User: What chemical problem does this site on the formate dehydrogenase F4B subunit, from the Rhizobium/Agrobacterium group, pose for an 86-residue minibinder?

Reply: The site is a largely helical surface where hydrophobic side chains lie beside acidic ones. A binder has to cover the greasy part while leaving nearby charges access to water or polar partners. The structures and outcomes here are computed, so experiments might show something different.

User: The target sequence is: MSEGAPDEARFLDLVAEMQAKDSGLTSVQAALLVAAEQGIARDSKAFARIFGMAHALVLRELTTLIETRDLLHVTRRDERTMRLYYELAGGARAVIHE

The starting binder is: QEKEFKSISEFLEYAKKTFHGFFEKSELERLLYLAFRLAYHIYRKRLEKKKGKKLSKEEKEKLKKKVIREAIKAFLRAVEKLEKQQ

Structure prediction before any mutation:
Amino acid sequence: MSEGAPDEARFLDLVAEMQAKDSGLTSVQAALLVAAEQGIARDSKAFARIFGMAHALVLRELTTLIETRDLLHVTRRDERTMRLYYELAGGARAVIHE
Amino acid sequence: QEKEFKSISEFLEYAKKTFHGFFEKSELERLLYLAFRLAYHIYRKRLEKKKGKKLSKEEKEKLKKKVIREAIKAFLRAVEKLEKQQ
């Protein structure tokens, strides 16, 4: 089969795999985790722009990942724009890489 | 026989018909939307870097048509993986 799978195909494979490992994650939540791991987006506005989602929706999903699931850590806040910068929490790195 | 699609909306209507009852509408839409958005982002950035400036409206529409096939491929692969989890 094709060895040179496009980045978007690999991204969705990882999203599907993550949802299989953790059925409580929505596709947006899994995408946030995979995008952070792969370096595609590590702030709320970048993710919103790249994936064409309302910034408020992204913030709501991030709040769940940070506060309820403890899968992301906030590294910086821009109070003027409401932009959150984040990184994977240790537990999320283990799930993605396992 | 392969089906060519001109838009995400057209593909979503086809996929709902073909995969009826397989996924909730919102999940199907999200998977396809994620694939399309990422492919479009990657290819647009590559072209803008090569060109040295942003794509025109016409160039963006042409690019969207080209990446729809890639988004559909990524979508079908993702659906296959989810089916195996059932």
């Amino acid at each position: 089969m094709s060895e040179g799978a496009p980045d978007e195909a690999r991204f969705l494979d990882l999203v599907a795999e993550m949802q299989a490992k953790d059925s409580g994650l929505t596709s947006v939540q899994a995408a946030l985790l995979v995008a952070a791991e792969q370096g595609i987006a590590r702030d709320s506005k970048a993710f919103a722009r790249i994936f064409g989602m309302a910034h408020a929706l992204v913030l709501r999903e991030l709040t769940t990942l940070i506060e309820t699931r403890d899968l992301l850590h906030v590294t910086r806040r821009d109070e003027r724009t409401m932009r959150l910068y984040y990184e994977l929490a240790g537990g999320a790195r283990a799930v993605i890489h396992e | 026989q392969e089906k060519e699609f001109k838009s995400i909306s057209e593909f979503l209507e086809y996929a709902k018909k073909t995969f009826h009852g397989f996924f909730e509408k919102s999940e199907l839409e999200r998977l396809l939307y994620l694939a399309f958005r990422l492919a479009y982002h990657i290819y647009r950035k590559r072209l803008e870097k090569k060109k040295g400036k942003k794509l025109s409206k016409e160039e963006k529409e042409k690019l969207k048509k080209k990446v729809i096939r890639e988004a559909i491929k990524a979508f079908l692969r993702a659906v296959e993986k989810l089916e195996k989890q059932q």

In the first trial, how does A74->S fare against this starting design?

Reply: It is predicted to fare about equally. In binder helix 3, alanine rests on target A9, whereas serine touches target L12. Its hydroxyl finds no hydrogen-bond partner on the target, so one small side chain seems to serve as well as the other. The start remains the running best.

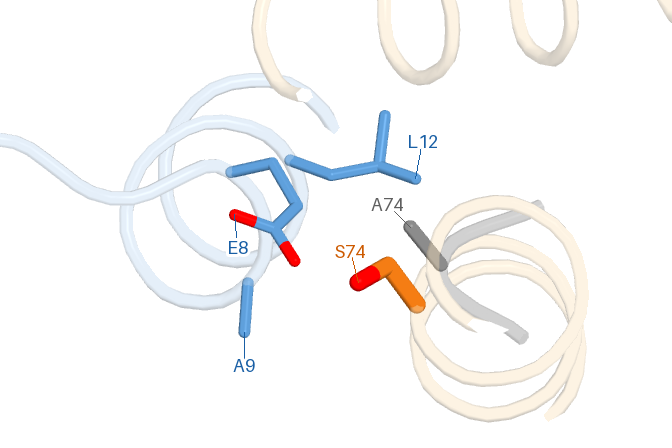
A74->S beside target E8, A9 and L12, with the old side chain gray, the new one orange and target residues blue. These views use one predicted model apiece and draw its polar contacts as dashes; only those that persist from model to model count as bonds in the text.

User: Does A78->T strengthen the binder's hold?

Reply: Yes, predicted binding strengthens. Alanine, also in helix 3, packs against target L12. Threonine keeps that contact and adds a hydrogen bond to target D13. Having both a methyl and a hydroxyl probably suits this border between greasy and acidic surface. T78 is carried forward.

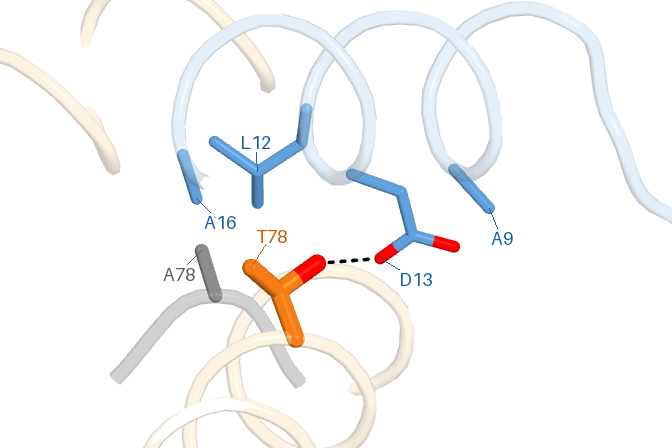
A78->T with target A9, L12, D13 and A16.

User: Does L38->F + E58->K tend to improve or spoil binding?

Reply: It tends to improve predicted binding. In helix 2, leucine touches target E8, F11, I40 and F51. Phenylalanine gives up E8, keeps the others and reaches target D7, R10, V34 and Q38. Binder L34 and A35 also settle against target F11, although T78 loses its new hydrogen bond.

A broad ring plausibly fills this hydrophobic patch better. Position 58 has no lasting target contact either way, but its charge reversal could matter near an acidic target, so the credit cannot be divided. Both substitutions stay.

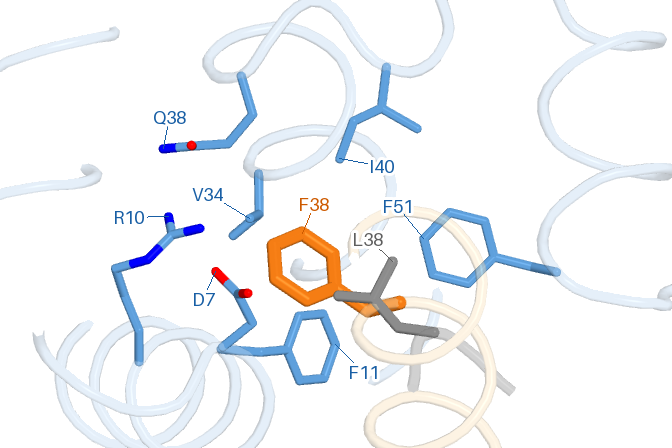
L38->F among target D7, R10, F11, V34, Q38, I40 and F51.

User: How does Q1->N + Y33->H + R37->K compare with the running best?

Reply: It fares better in the predictions. Position 1, in a loop, has no stable target contact before or after. In helix 2, Y33 donates a hydrogen bond to the backbone of target G52, which histidine does not reproduce. R37 bonds to the backbone of target R49 and I50, while lysine keeps only the packing on target F51.

Those losses do not explain a gain. Elsewhere, binder Y43 and V67 now touch target E8, and binder E70 no longer sits close to its like charge, so a shift in seating may help. All three substitutions are kept, with none individually credited.

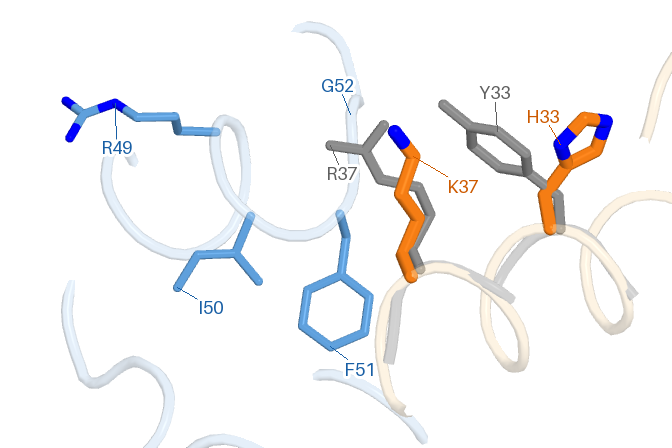
R37->K and Y33->H beside target R49, I50, F51 and G52.

User: Does Y43->R tighten the hold?

Reply: No, predicted binding stays roughly where it was. Tyrosine, in helix 2, packs on target D7 and E8 and hydrogen-bonds to the D7 backbone and to E8. Arginine forms salt bridges with both instead, while binder E70 again approaches the like charge of E8. The exchange appears to be an even one, and Y43 stays.

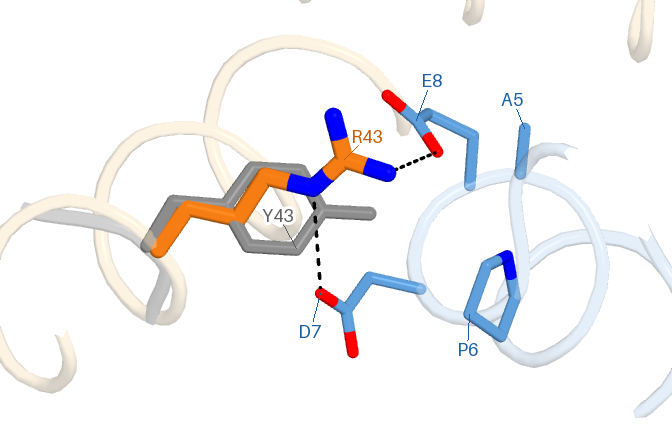
Y43->R near target A5, P6, D7 and E8.

User: Is F75->L likely to help or hurt?

Reply: It is predicted to help. Phenylalanine in helix 3 only grazes target L12, whereas the smaller, more flexible leucine packs against it, suggesting that shape matters more than size here. Binder H33 also gains a hydrogen bond to the target F51 backbone, and binder L82 meets target A16, although binder E27 loses its bonds to target S27. This becomes the running best.

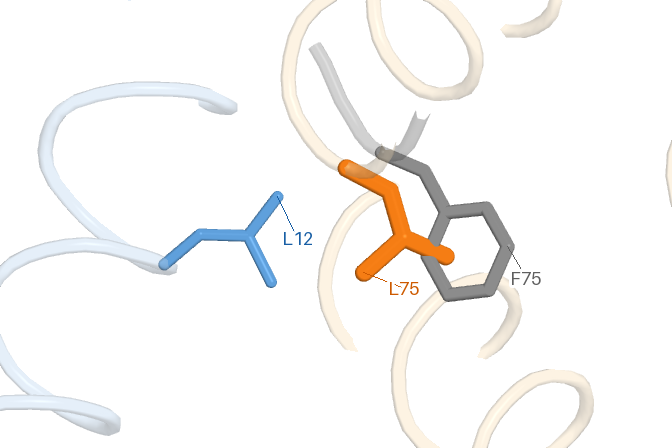
F75->L beside target L12.

User: How does A39->V fare?

Reply: It is predicted to fare far worse. Alanine in helix 2 lies against target D7 and E8, and valine touches only E8. Binder R30, L31 and L34 also lose packing on target M53, L12 and F11, respectively. The branched side chain probably crowds a close approach and displaces the helix, so A39 stays.

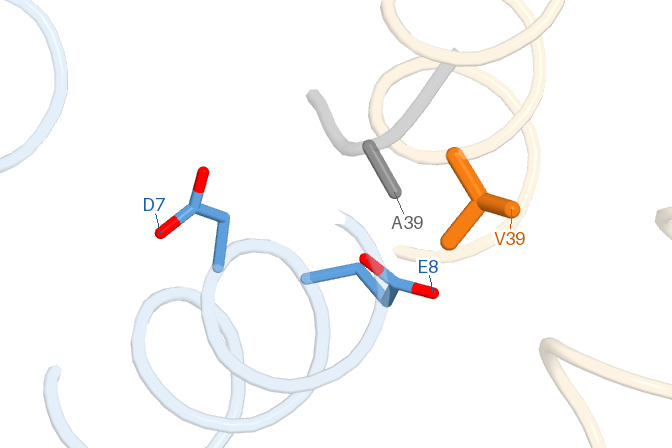
A39->V against target D7 and E8.

User: Does Y43->F + E70->M strengthen binding?

Reply: No, modelled binding gets weaker. Without the hydroxyl, position 43 loses its hydrogen bonds to target D7 and E8 and only brushes E8. Methionine in helix 3 removes the repulsion between binder E70 and target E8, but hardly touches that residue. Binder F38 also loses target V34 and Q38. Losing a polar partner for the acids may outweigh the relief, though the two effects are not separated. Neither substitution is kept.

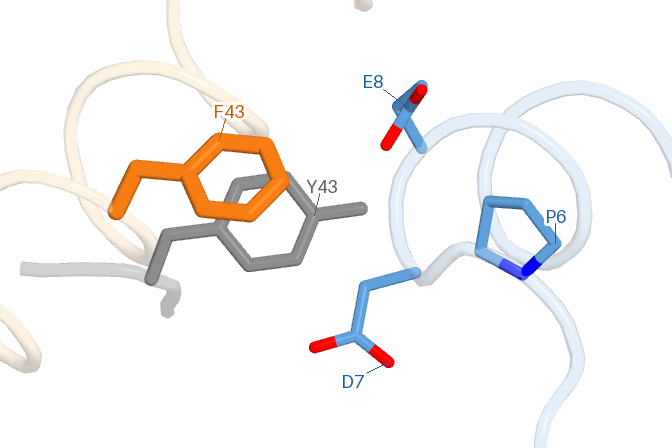
Y43->F near target P6, D7 and E8.

User: Does Y43->R + A74->I improve or spoil binding?

Reply: It spoils predicted binding by a large margin. Arginine again trades tyrosine's hydrogen bonds for salt bridges to target D7 and E8. A74 now rests on target E8 and A9, and isoleucine extends this to target L12, but binder R30 loses target M53 and binder F38 loses target V34. Arginine alone was neutral on an earlier design, which casts suspicion on isoleucine or the combination. The pair is dropped.

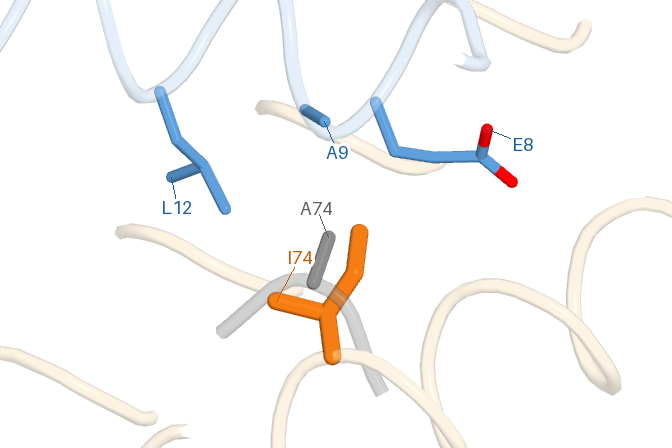
A74->I, from the variant also carrying Y43->R, with target E8, A9 and L12.

User: How does A74->I alone compare with the running best?

Reply: It fares worse in the predictions, though less severely than the pair. Isoleucine again adds target L12 to alanine's contacts with E8 and A9, while binder L34 and A35 leave target F11 and binder R30 leaves target M53. Since serine was tolerated earlier, bulk is the likely problem: a local gain on helix 3 may pry helix 2 out of place. A74 stays.

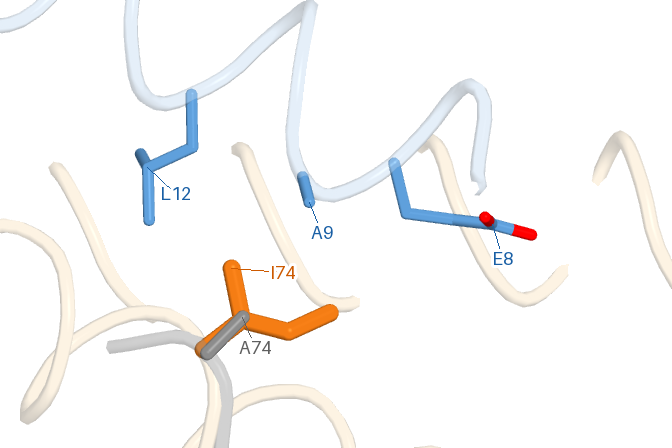
A74->I with target E8, A9 and L12.

User: Does K37->H + F38->Y strengthen the hold?

Reply: No, computed binding is about unchanged. Histidine keeps lysine's contact with target F51 and adds target G52. Tyrosine retains phenylalanine's packing on target D7, F11, I40 and F51 and hydrogen-bonds to the target P6 backbone, but gives up target V34 and Q38. Binder L34 and A35 also lose target F11. Gains and losses seem to cancel, so the running best stands.

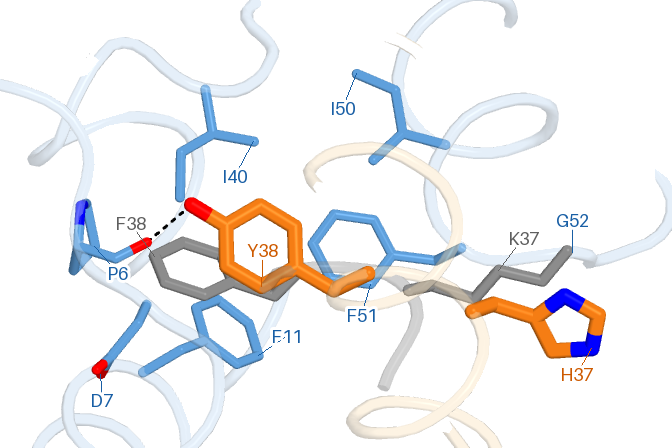
F38->Y and K37->H with target P6, D7, F11, I40, I50, F51 and G52.

User: Does A39->V + Y43->R + A74->I tend to help or hurt?

Reply: It tends to hurt predicted binding. Valine loses target D7, arginine replaces tyrosine's contacts with a salt bridge to target E8 alone, and isoleucine adds target L12. Binder R30 comes away from target V28 and M53, and binder L34 from target F11.

The loss is smaller than with A39->V alone, so the penalties do not simply add. New contacts from binder F22 and F23 to target A20 and Q19 may compensate in part. None of the three is kept.

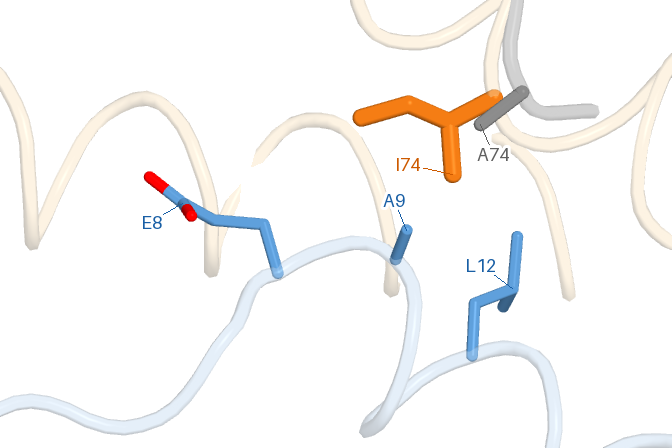
A74->I, from the variant also carrying A39->V and Y43->R, beside target E8, A9 and L12.

User: How does L34->Y fare?

Reply: It is predicted to fare far worse. Leucine in helix 2 nestles among target F11, S27, A31 and F51. With tyrosine, no reliable bound arrangement emerges, so its contacts cannot be described. A long, rigid ring with a polar tip is probably a poor match for this snug, mostly nonpolar space. L34 stays.

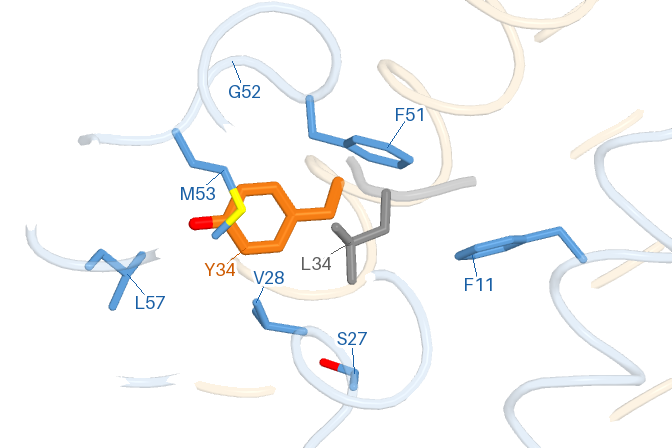
L34->Y laid onto the earlier design's pose, among target F11, S27, V28, F51, G52, M53 and L57.

User: Does E24->P + A39->V + Q85->R strengthen binding?

Reply: No, predicted binding gets much weaker. Loop position 24 has no lasting target contact as either residue. Near the end of helix 3, arginine forms a salt bridge to target E17 where glutamine had no steady partner. Valine again loses target D7, as does binder F38, and binder A35 loses target F11. The result resembles A39->V alone, making valine the likeliest cause. All three are dropped.

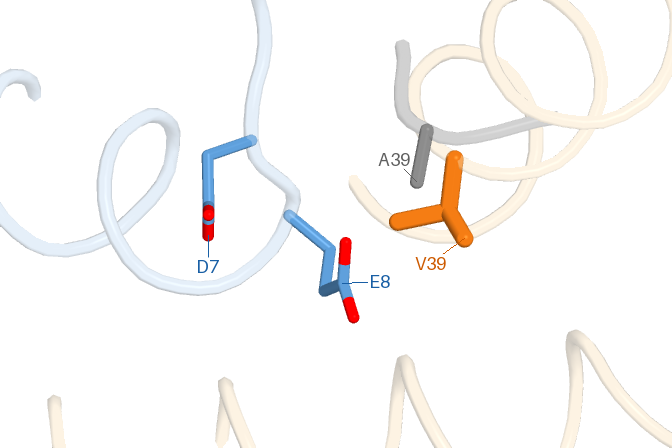
A39->V, from the variant also carrying E24->P and Q85->R, against target D7 and E8.

User: Does K25->R improve or spoil binding?

Reply: It seems to do neither in the predictions. This helix 2 position makes no sustained target contact as lysine or arginine, and the charge is unchanged. K25 stays.

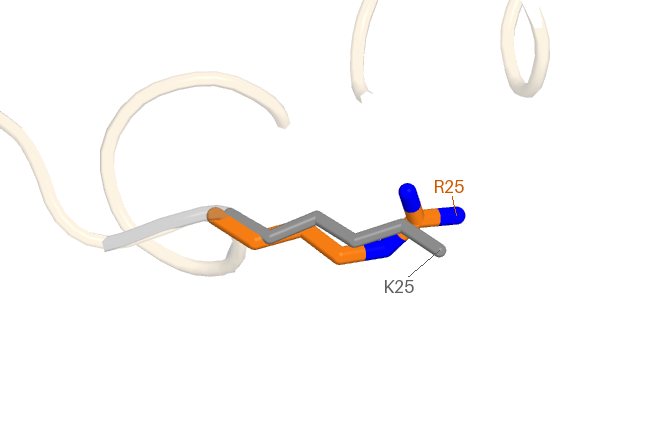
K25->R, with no target residue close enough to be drawn.

User: How does A39->V + A74->I compare with the running best?

Reply: It is predicted to fare worse. Valine keeps target E8 but loses D7, and isoleucine adds target L12 to E8 and A9. Binder R30, L31 and L34 again lose target M53, L12 and F11, consistent with crowding. The contacts do not explain why the pair costs less than valine alone. Both alanines stay.

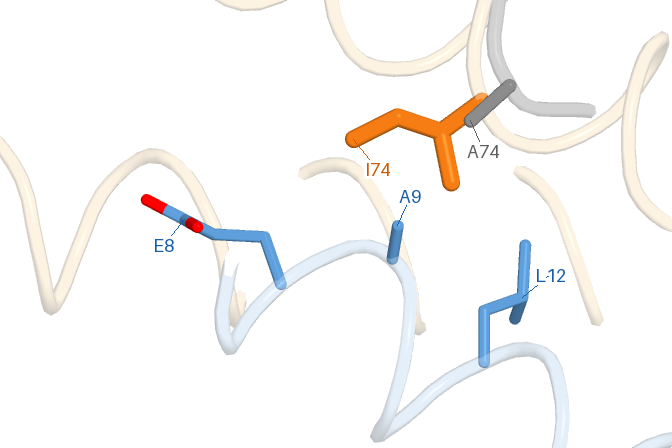
A74->I, from the variant also carrying A39->V, with target E8, A9 and L12.

User: Which design is best overall?

Reply: The one that emerges from the F75->L trial, carrying Q1->N + Y33->H + R37->K + L38->F + E58->K + F75->L + A78->T. It is predicted to bind far better than the start, with a confidently modelled interface.

Its sequence is: NEKEFKSISEFLEYAKKTFHGFFEKSELERLLHLAFKFAYHIYRKRLEKKKGKKLSKKEKEKLKKKVIREAIKALLRTVEKLEKQQ

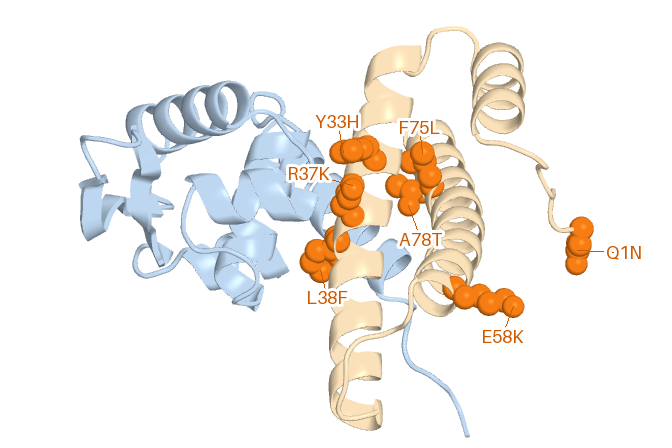
The final complex, with the target pale blue, the binder pale orange and side chains that differ from the start as orange spheres.

User: What does this target want from a binder?

Reply: The predictions favor a closely fitted hydrophobic face on binder helix 2, with leucine at 34 and an aromatic ring at 38 against target F11 and F51. Around target L12, binder L31 and A35 are joined from helix 3 by leucine at 75. Threonine is favored over alanine at 78, although its hydrogen bond does not persist.

At the acidic edge around target D7 and E8, they favor a polar partner at binder position 43, such as tyrosine, with binder R46 forming a salt bridge to D7. Binder positions 39 and 74 do best when small. The changes to avoid are branched bulk at those two positions, tyrosine at 34, and added contacts that come at the cost of the central packing.